User: The target is a Knr4/Smi1-like domain-containing protein from Chitinophaga, possibly just one domain of it. The binder is a nanobody of 115 residues.

Target sequence: MAYLDFIKNYLPRLSKARGCTEEEIIQLEQKHQLRLPAAYKEYLRLFGKNTGGLLEGFYTTIDEVEQNAATIEFDMVNTEHSHQFKIAPGMFFFGQWQGTVLYFICDGNENPPVYMVESLDDIVQYTNTFTDFVRAEGL

Starting nanobody: QVQLVESGGGLVQAGGSLRLSCAASGFTFDGLIVYWYRQAPGKEREWVAAILLLLGLTEYADSVKGRFTISRDNAKNTVYLQMNSLKPEDTAVYYCYVDDDGDYWGQGTQVTVSA

Where is the site?

Expert: It spans a helical stretch of the target including Ile7, Leu11 and Pro12, the following loop with Ser15, Lys16 and Arg18, and another helical patch with Glu42, Arg45 and Leu46. Numbering is sequential along each chain, with no antibody scheme. All structures and binding outcomes here come from computation, not measurement. Each candidate is compared with the parent, the best design so far.

User: Binder Tyr35 in CDR1 lies against target Leu11 and Ser15, hydrogen bonding to their backbone. Binder Leu55 in CDR2 touches target Ala2, Glu42 and Leu46. Rate p.Tyr35Phe/p.Leu55Pro: helps, hurts, or neutral?

Expert: It is predicted to hurt. No reliable binding arrangement emerges. Phenylalanine lacks tyrosine's hydroxyl and proline restricts the backbone, so either could be responsible.

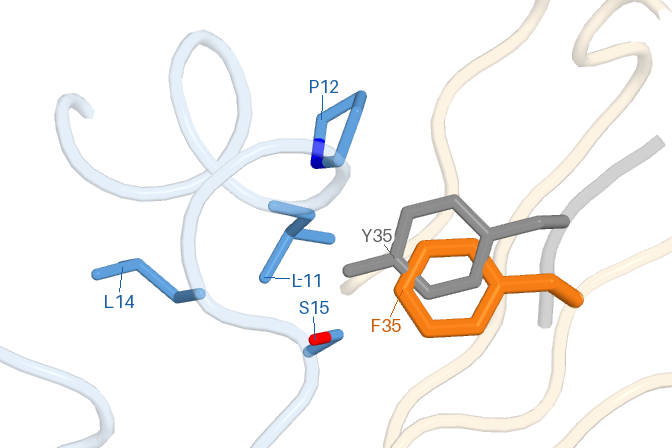
Binder p.Tyr35Phe near target Leu11, Pro12, Leu14 and Ser15, with the old side chain gray, the new one orange and target residues blue. Throughout, dashed lines are the polar contacts of just the one model drawn; the text follows the consensus of the predictions, so the two can differ.

User: Binder Ile33 in CDR1 rests against target Leu11 and Leu14, while binder Asp101 in CDR3 forms a salt bridge with target Arg18. Choose one label for p.Ile33Phe/p.Asp101Trp: beneficial, detrimental, or neutral.

Expert: Strongly detrimental, as predicted. The complex cannot be modelled with confidence. Either large ring might crowd the interface, but their effects cannot be separated.

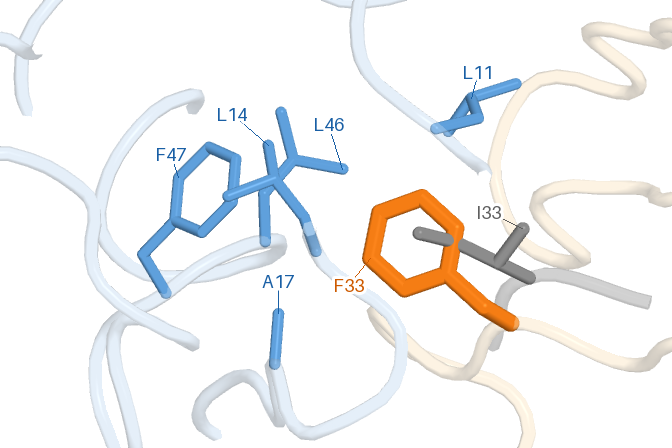
Binder p.Ile33Phe beside target Leu11, Leu14, Leu46 and Phe47.

User: Binder Tyr35 bonds to the target backbone, and binder Leu54 in CDR2 contacts target Arg45 and Leu46. Would p.Tyr35Trp/p.Leu54Val hurt the binder's grip?

Expert: Yes, predicted binding weakens greatly, with no trustworthy placement of the binder. Tryptophan may not reproduce tyrosine's bonding geometry, or valine may be too short.

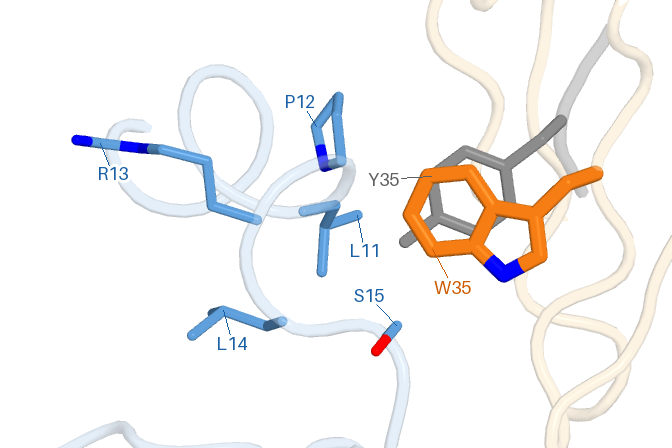
Binder p.Tyr35Trp alongside target Leu11 through Ser15.

User: Binder Asp101 pairs with target Arg18. Would p.Asp101Gly alone be a gain or a loss?

Expert: Neither one, in the prediction, so the parent stays. Glycine makes no lasting target contact, which suggests this salt bridge contributes little. Exposed charge pairs often do, since water competes for both partners.

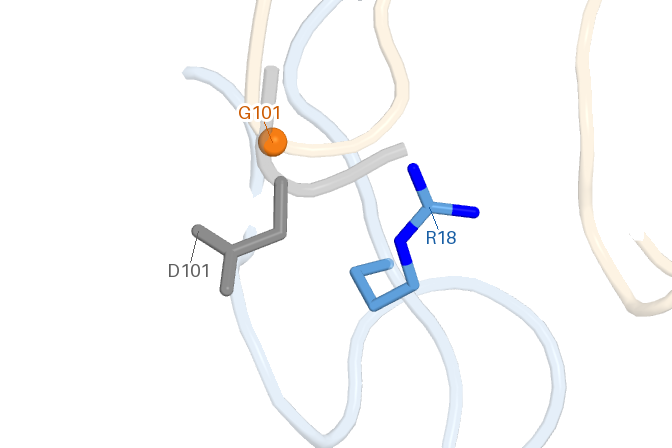
Binder p.Asp101Gly near target Arg18.

User: Binder Ile33 meets target Leu11 and Leu14, and binder Leu54 meets target Arg45 and Leu46. What's the effect of p.Ile33Gln/p.Leu54Glu?

Expert: Negative, by a large predicted margin, and the binder's placement becomes uncertain. Both changes bring polar groups to target leucines, probably sacrificing hydrophobic contact, though neither is isolated.

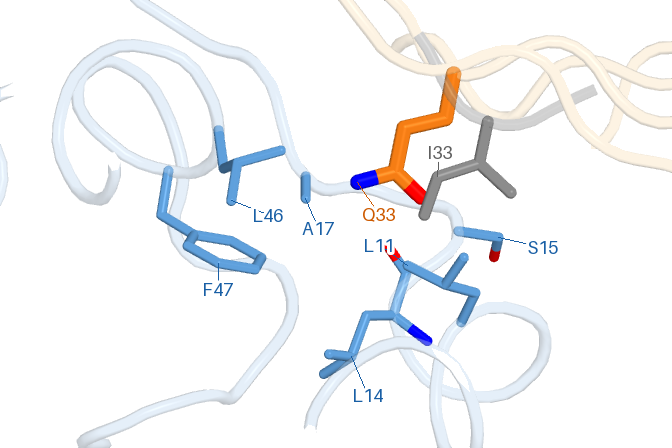
Binder p.Ile33Gln near target Leu11, Leu14, Leu46 and Phe47.

User: Binder Leu55 touches target Ala2, Glu42 and Leu46. Does p.Leu55Tyr sacrifice binding strength?

Expert: No, predicted strength improves greatly, and this becomes the parent. Binder Tyr55 lies against target Met1, Glu42 and Leu46, and binder Asp99 gains a backbone hydrogen bond with target Arg18. The broad ring probably covers this partly hydrophobic patch better, while its hydroxyl suits polar surroundings.

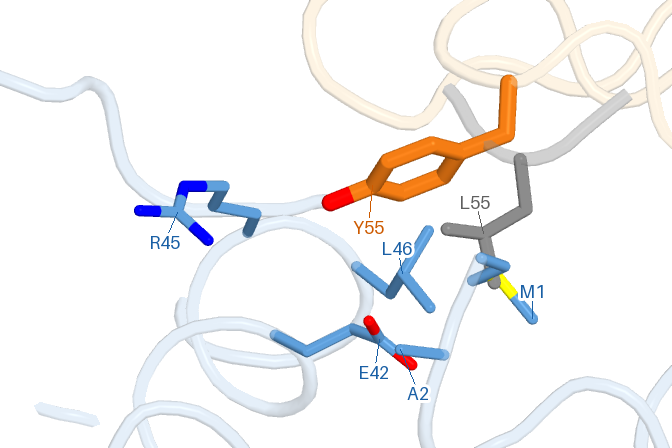
Binder p.Leu55Tyr among target Met1, Ala2, Glu42, Arg45 and Leu46.

User: Besides that backbone bond, binder Asp99 in CDR3 touches target Ser15 and forms a salt bridge with target Lys16. Does p.Asp99Thr help, hurt, or make no difference?

Expert: It hurts predicted binding. Threonine touches target Ser15 and Lys16, but the salt bridge and backbone bond disappear. A short acidic side chain likely suits this lysine better.

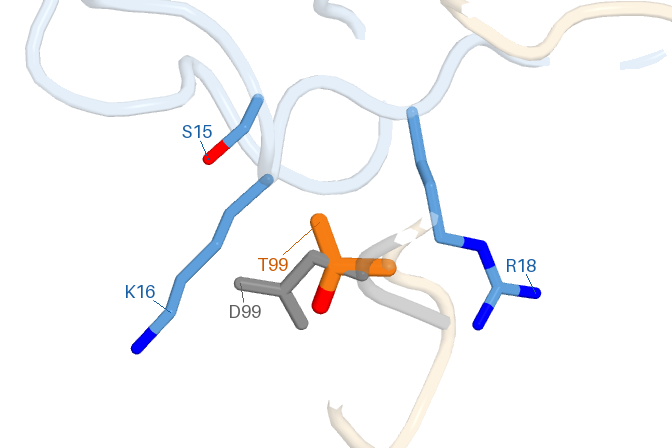
Binder p.Asp99Thr beside target Ser15, Lys16 and Arg18.

User: Binder Leu32 in CDR1 only grazes target Arg18, and binder Asp99 pairs with target Lys16. Is p.Leu32Gln/p.Asp99Thr beneficial, detrimental, or neutral?

Expert: Highly detrimental in the model, even though binder Asp103 takes up a salt bridge with target Lys16. Binder Gln32 makes no sustained contact, and Thr99 sits as it does alone. The drop exceeds that from threonine by itself, suggesting glutamine adds a cost.

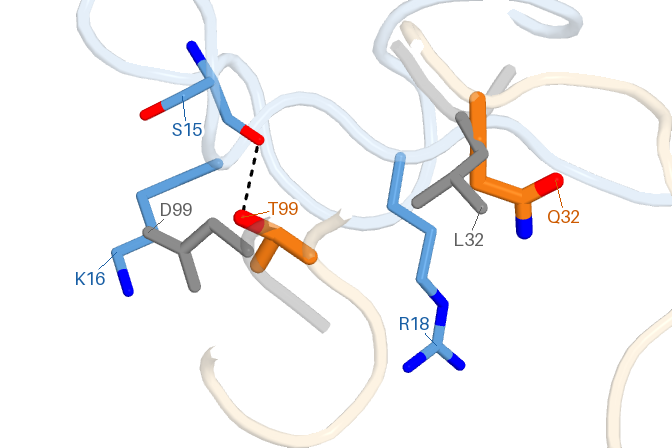
Binder p.Leu32Gln/p.Asp99Thr with target Ser15, Lys16 and Arg18.

User: Binder Tyr35 now touches target Pro12 as well as bonding to Leu11 and Ser15. Binder Asp100 in CDR3 pairs with target Arg18. Would p.Tyr35Gly/p.Asp100Ile weaken the grip?

Expert: Yes, the predicted loss is large. Binder Gly35 loses touch with the target, and Ile100 only brushes target Arg18. Binder Asp101 picks up that salt bridge, so the missing tyrosine is the likelier cause, though this pair cannot prove it.

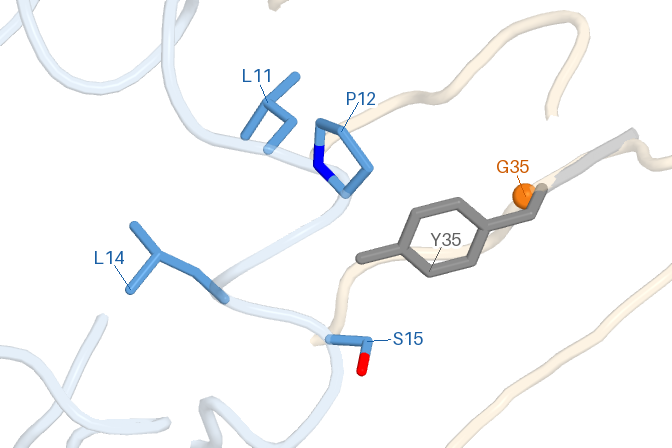
Binder p.Tyr35Gly near target Leu11, Pro12, Leu14 and Ser15.

User: In CDR2, binder Leu57 contacts target Ile7 and Lys8, and binder Thr58 lightly touches target Lys8 and Leu11. Is p.Leu57Val/p.Thr58Pro a gain or a loss?

Expert: A predicted loss. The binder repositions, with Val57 just reaching target Met1 and Pro58 making no stable contact. Binder Tyr55 gains hydrogen bonds to the backbone of target Cys20 and Glu22, but binder Ile33 leaves target Leu11 and Leu14. The new bonds apparently cannot replace that hydrophobic fit.

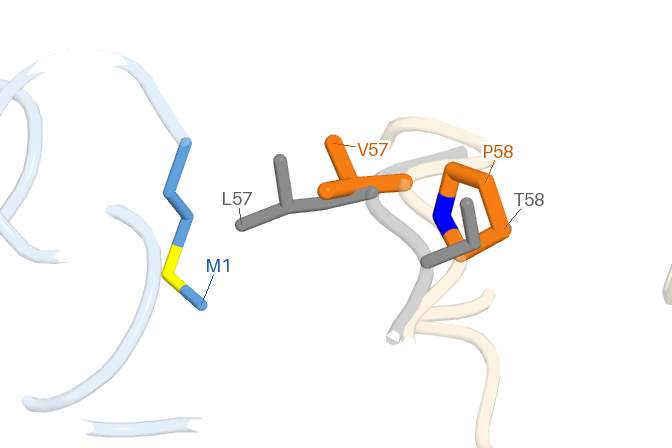
Binder p.Leu57Val/p.Thr58Pro near target Met1, with the old binder overlaid on the new pose.

User: Binder Leu32 skims target Arg18. What does p.Leu32His do to binding?

Expert: Neutral is the prediction, and the parent stays. Histidine rests more fully against target Arg18, while binder Asp99 loses its backbone bond there. The two effects may cancel.

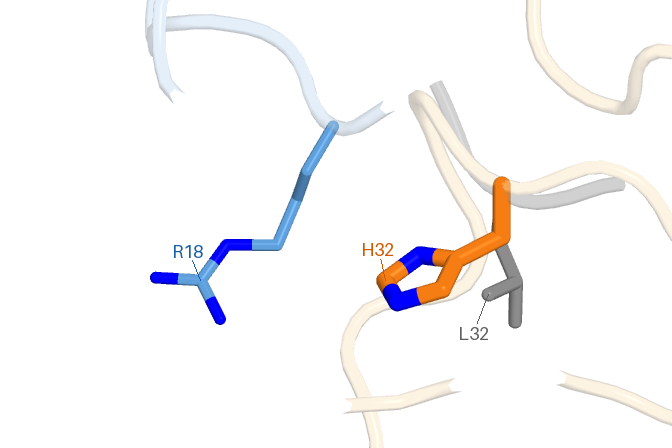
Binder p.Leu32His beside target Arg18.

User: In CDR1, binder Gly31 has faint contact with target Ala17, Gly19 and Arg45, and binder Val34 has no consistent contact. Does p.Gly31Ser/p.Val34Met cost binding strength?

Expert: No, predicted strength improves, making this the parent. Binder Ser31 hydrogen bonds to the backbone of target Gly19, although binder Asp99 loses its bond to target Arg18. The new bond may help, but binder Met34, still without steady contact, could contribute from within the fold.

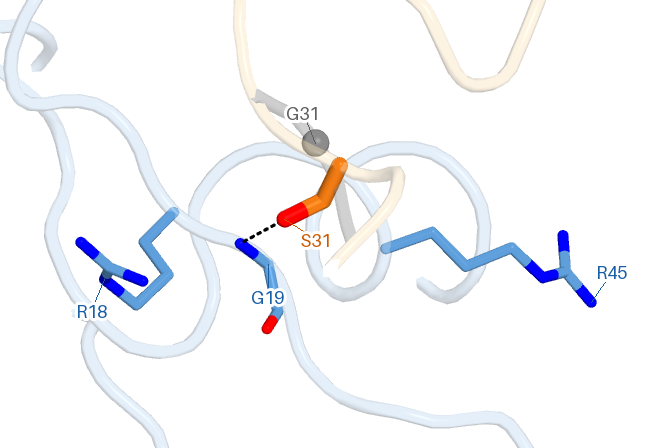
Binder p.Gly31Ser near target Arg18, Gly19 and Arg45.

User: Binder Asp99 touches target Ser15 and keeps its salt bridge with target Lys16. How does p.Asp99Glu rate: helps, hurts, or neutral?

Expert: It is expected to hurt. Glutamate keeps those contacts and adds a hydrogen bond to target Ser15, so the contacts do not explain the loss. Its extra length and flexibility may fit less well.

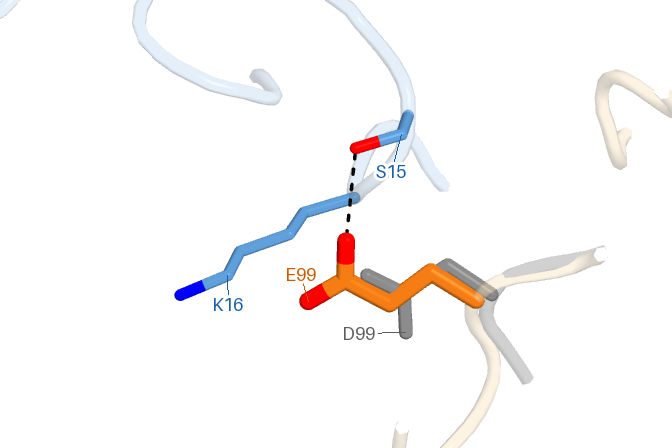
Binder p.Asp99Glu with target Ser15 and Lys16.

User: Binder Ser31 bonds to target Gly19, and binder Tyr55 covers target Met1, Glu42 and Leu46. Which label fits p.Ser31Gly/p.Tyr55Leu: beneficial, detrimental, or neutral?

Expert: Detrimental, with a large predicted drop. Glycine loses the hydrogen bond, and leucine touches target Met1, Arg45 and Leu46 but not Glu42. This agrees with tyrosine's earlier benefit, although both reversions may contribute.

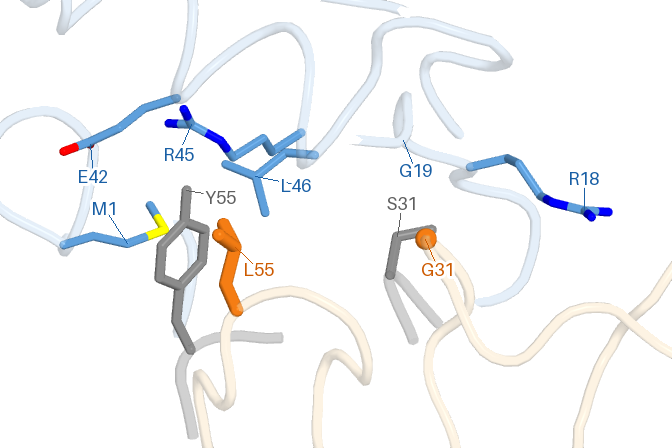
Binder p.Ser31Gly/p.Tyr55Leu with target Met1, Gly19, Glu42, Arg45 and Leu46.

User: With binder Tyr55 on that same patch, would p.Tyr55Gln hurt the grip?

Expert: Yes, modelled binding is much weaker. Glutamine hydrogen bonds to the backbone of target Arg45 and touches Leu46, but gives up Met1 and Glu42. A polar bond seems a poor substitute for the ring's broad surface.

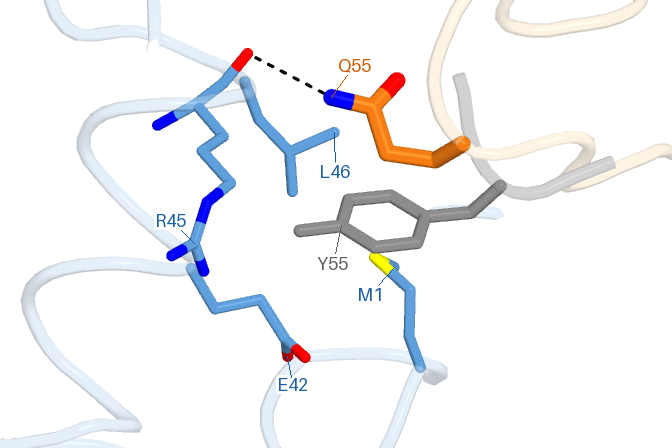
Binder p.Tyr55Gln near target Met1, Glu42, Arg45 and Leu46.

User: Binder Leu32 now leans on target Arg18, and binder Leu52 in CDR2 touches target Leu46. Would p.Leu32His/p.Leu52Gln be a gain or a loss?

Expert: A predicted gain, and it becomes the parent. Both new residues keep those partners. Binder Ser31 settles against target Gly19 with a hydrogen bond between their backbones, and binder Tyr55 adds target Arg45. Histidine alone is neutral in an earlier parent, so the benefit may come from glutamine or from the combination seating the loops better.

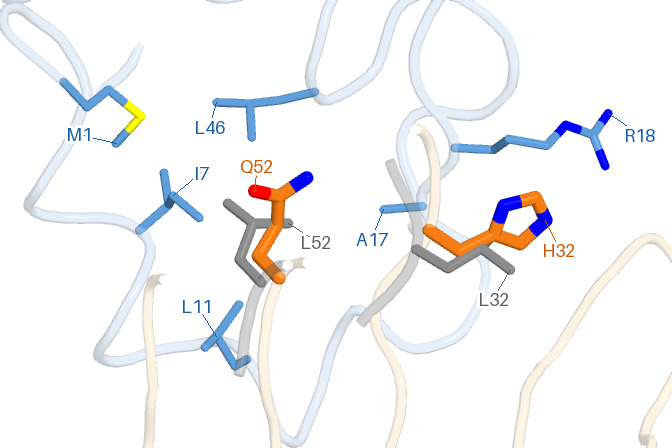
Binder p.Leu32His/p.Leu52Gln with target Ile7, Leu11, Arg18 and Leu46.

User: Binder Ser31 has that bond with target Gly19, and binder Asp101 pairs with target Arg18. What's the effect of p.Ser31Ile/p.Asp101Glu?

Expert: Neutral, as computed, so the parent stays. Binder Ile31 preserves the bond, which uses only backbone atoms. Binder Glu101 lies along target Arg18 and keeps the salt bridge, while binder Asp100 loses its own. Both positions appear tolerant.

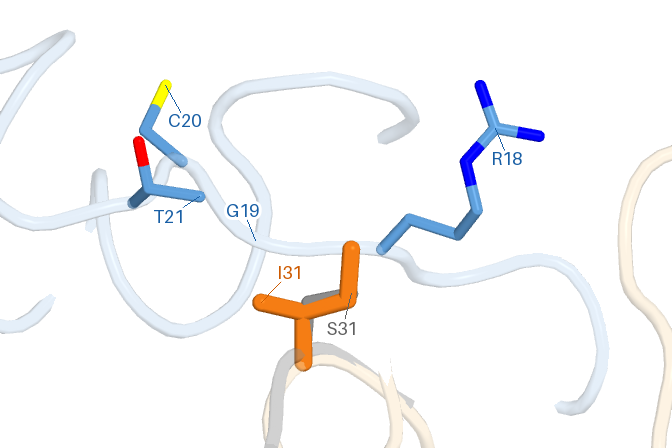
Binder p.Ser31Ile near target Arg18, Gly19, Cys20 and Thr21.

User: Binder His32 sits against target Arg18. Does p.His32Leu sacrifice binding strength?

Expert: Yes, predicted strength falls. Leucine still touches target Arg18, but the binder moves. Its Gln52 gains a bond to the backbone of target Arg45, while its Ser31 loses the backbone bond to target Gly19 and its Ile33 leaves target Leu11 and Leu14. Histidine probably helps hold CDR1 in place when Gln52 is present.

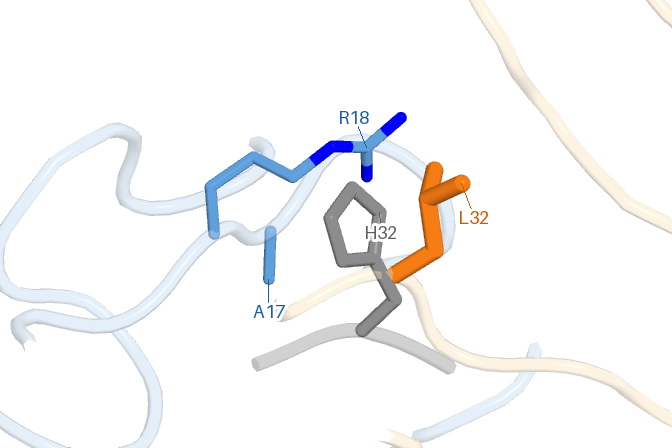
Binder p.His32Leu beside target Ala17 and Arg18.

User: Which design is best overall?

Expert: The one carrying p.Gly31Ser/p.Leu32His/p.Val34Met/p.Leu52Gln/p.Leu55Tyr. It is predicted to bind far better than the start, with a confidently modelled interface.

Final nanobody: QVQLVESGGGLVQAGGSLRLSCAASGFTFDSHIMYWYRQAPGKEREWVAAIQLLYGLTEYADSVKGRFTISRDNAKNTVYLQMNSLKPEDTAVYYCYVDDDGDYWGQGTQVTVSA

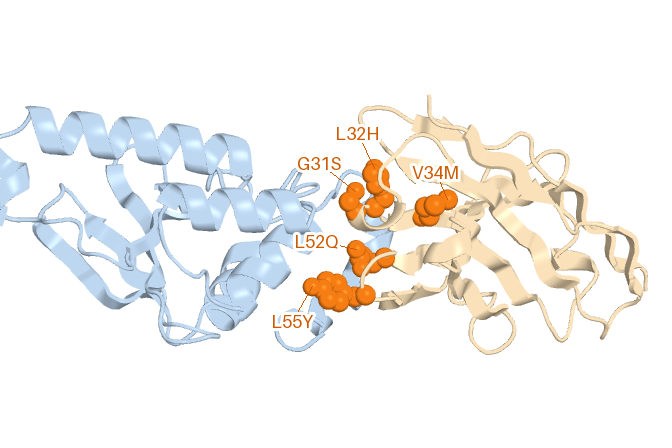
The whole final complex, with the target pale blue, the binder pale orange and side chains that differ from the start as orange spheres.

User: What does this target want from a binder?

Expert: The predictions most clearly favor tyrosine at binder position 55, spread over target Met1, Glu42, Arg45 and Leu46, and aspartate at 99, facing target Lys16. They also favor binder His32 against target Arg18 alongside Gln52 against target Leu46, with position 31 bonding to the backbone of target Gly19.

Binder Ile33 supplies a hydrophobic side chain for target Leu11 and Leu14, and binder Tyr35 a ring that hydrogen bonds to the target backbone. Binder Leu54 and Leu57 add nonpolar contact nearby. Keeping these is favored, though every change to them comes paired with another. Binder position 101 appears forgiving.

The predictions disfavor leucine or glutamine at binder position 55, threonine or glutamate at 99, and trading hydrophobic contact for extra hydrogen bonds.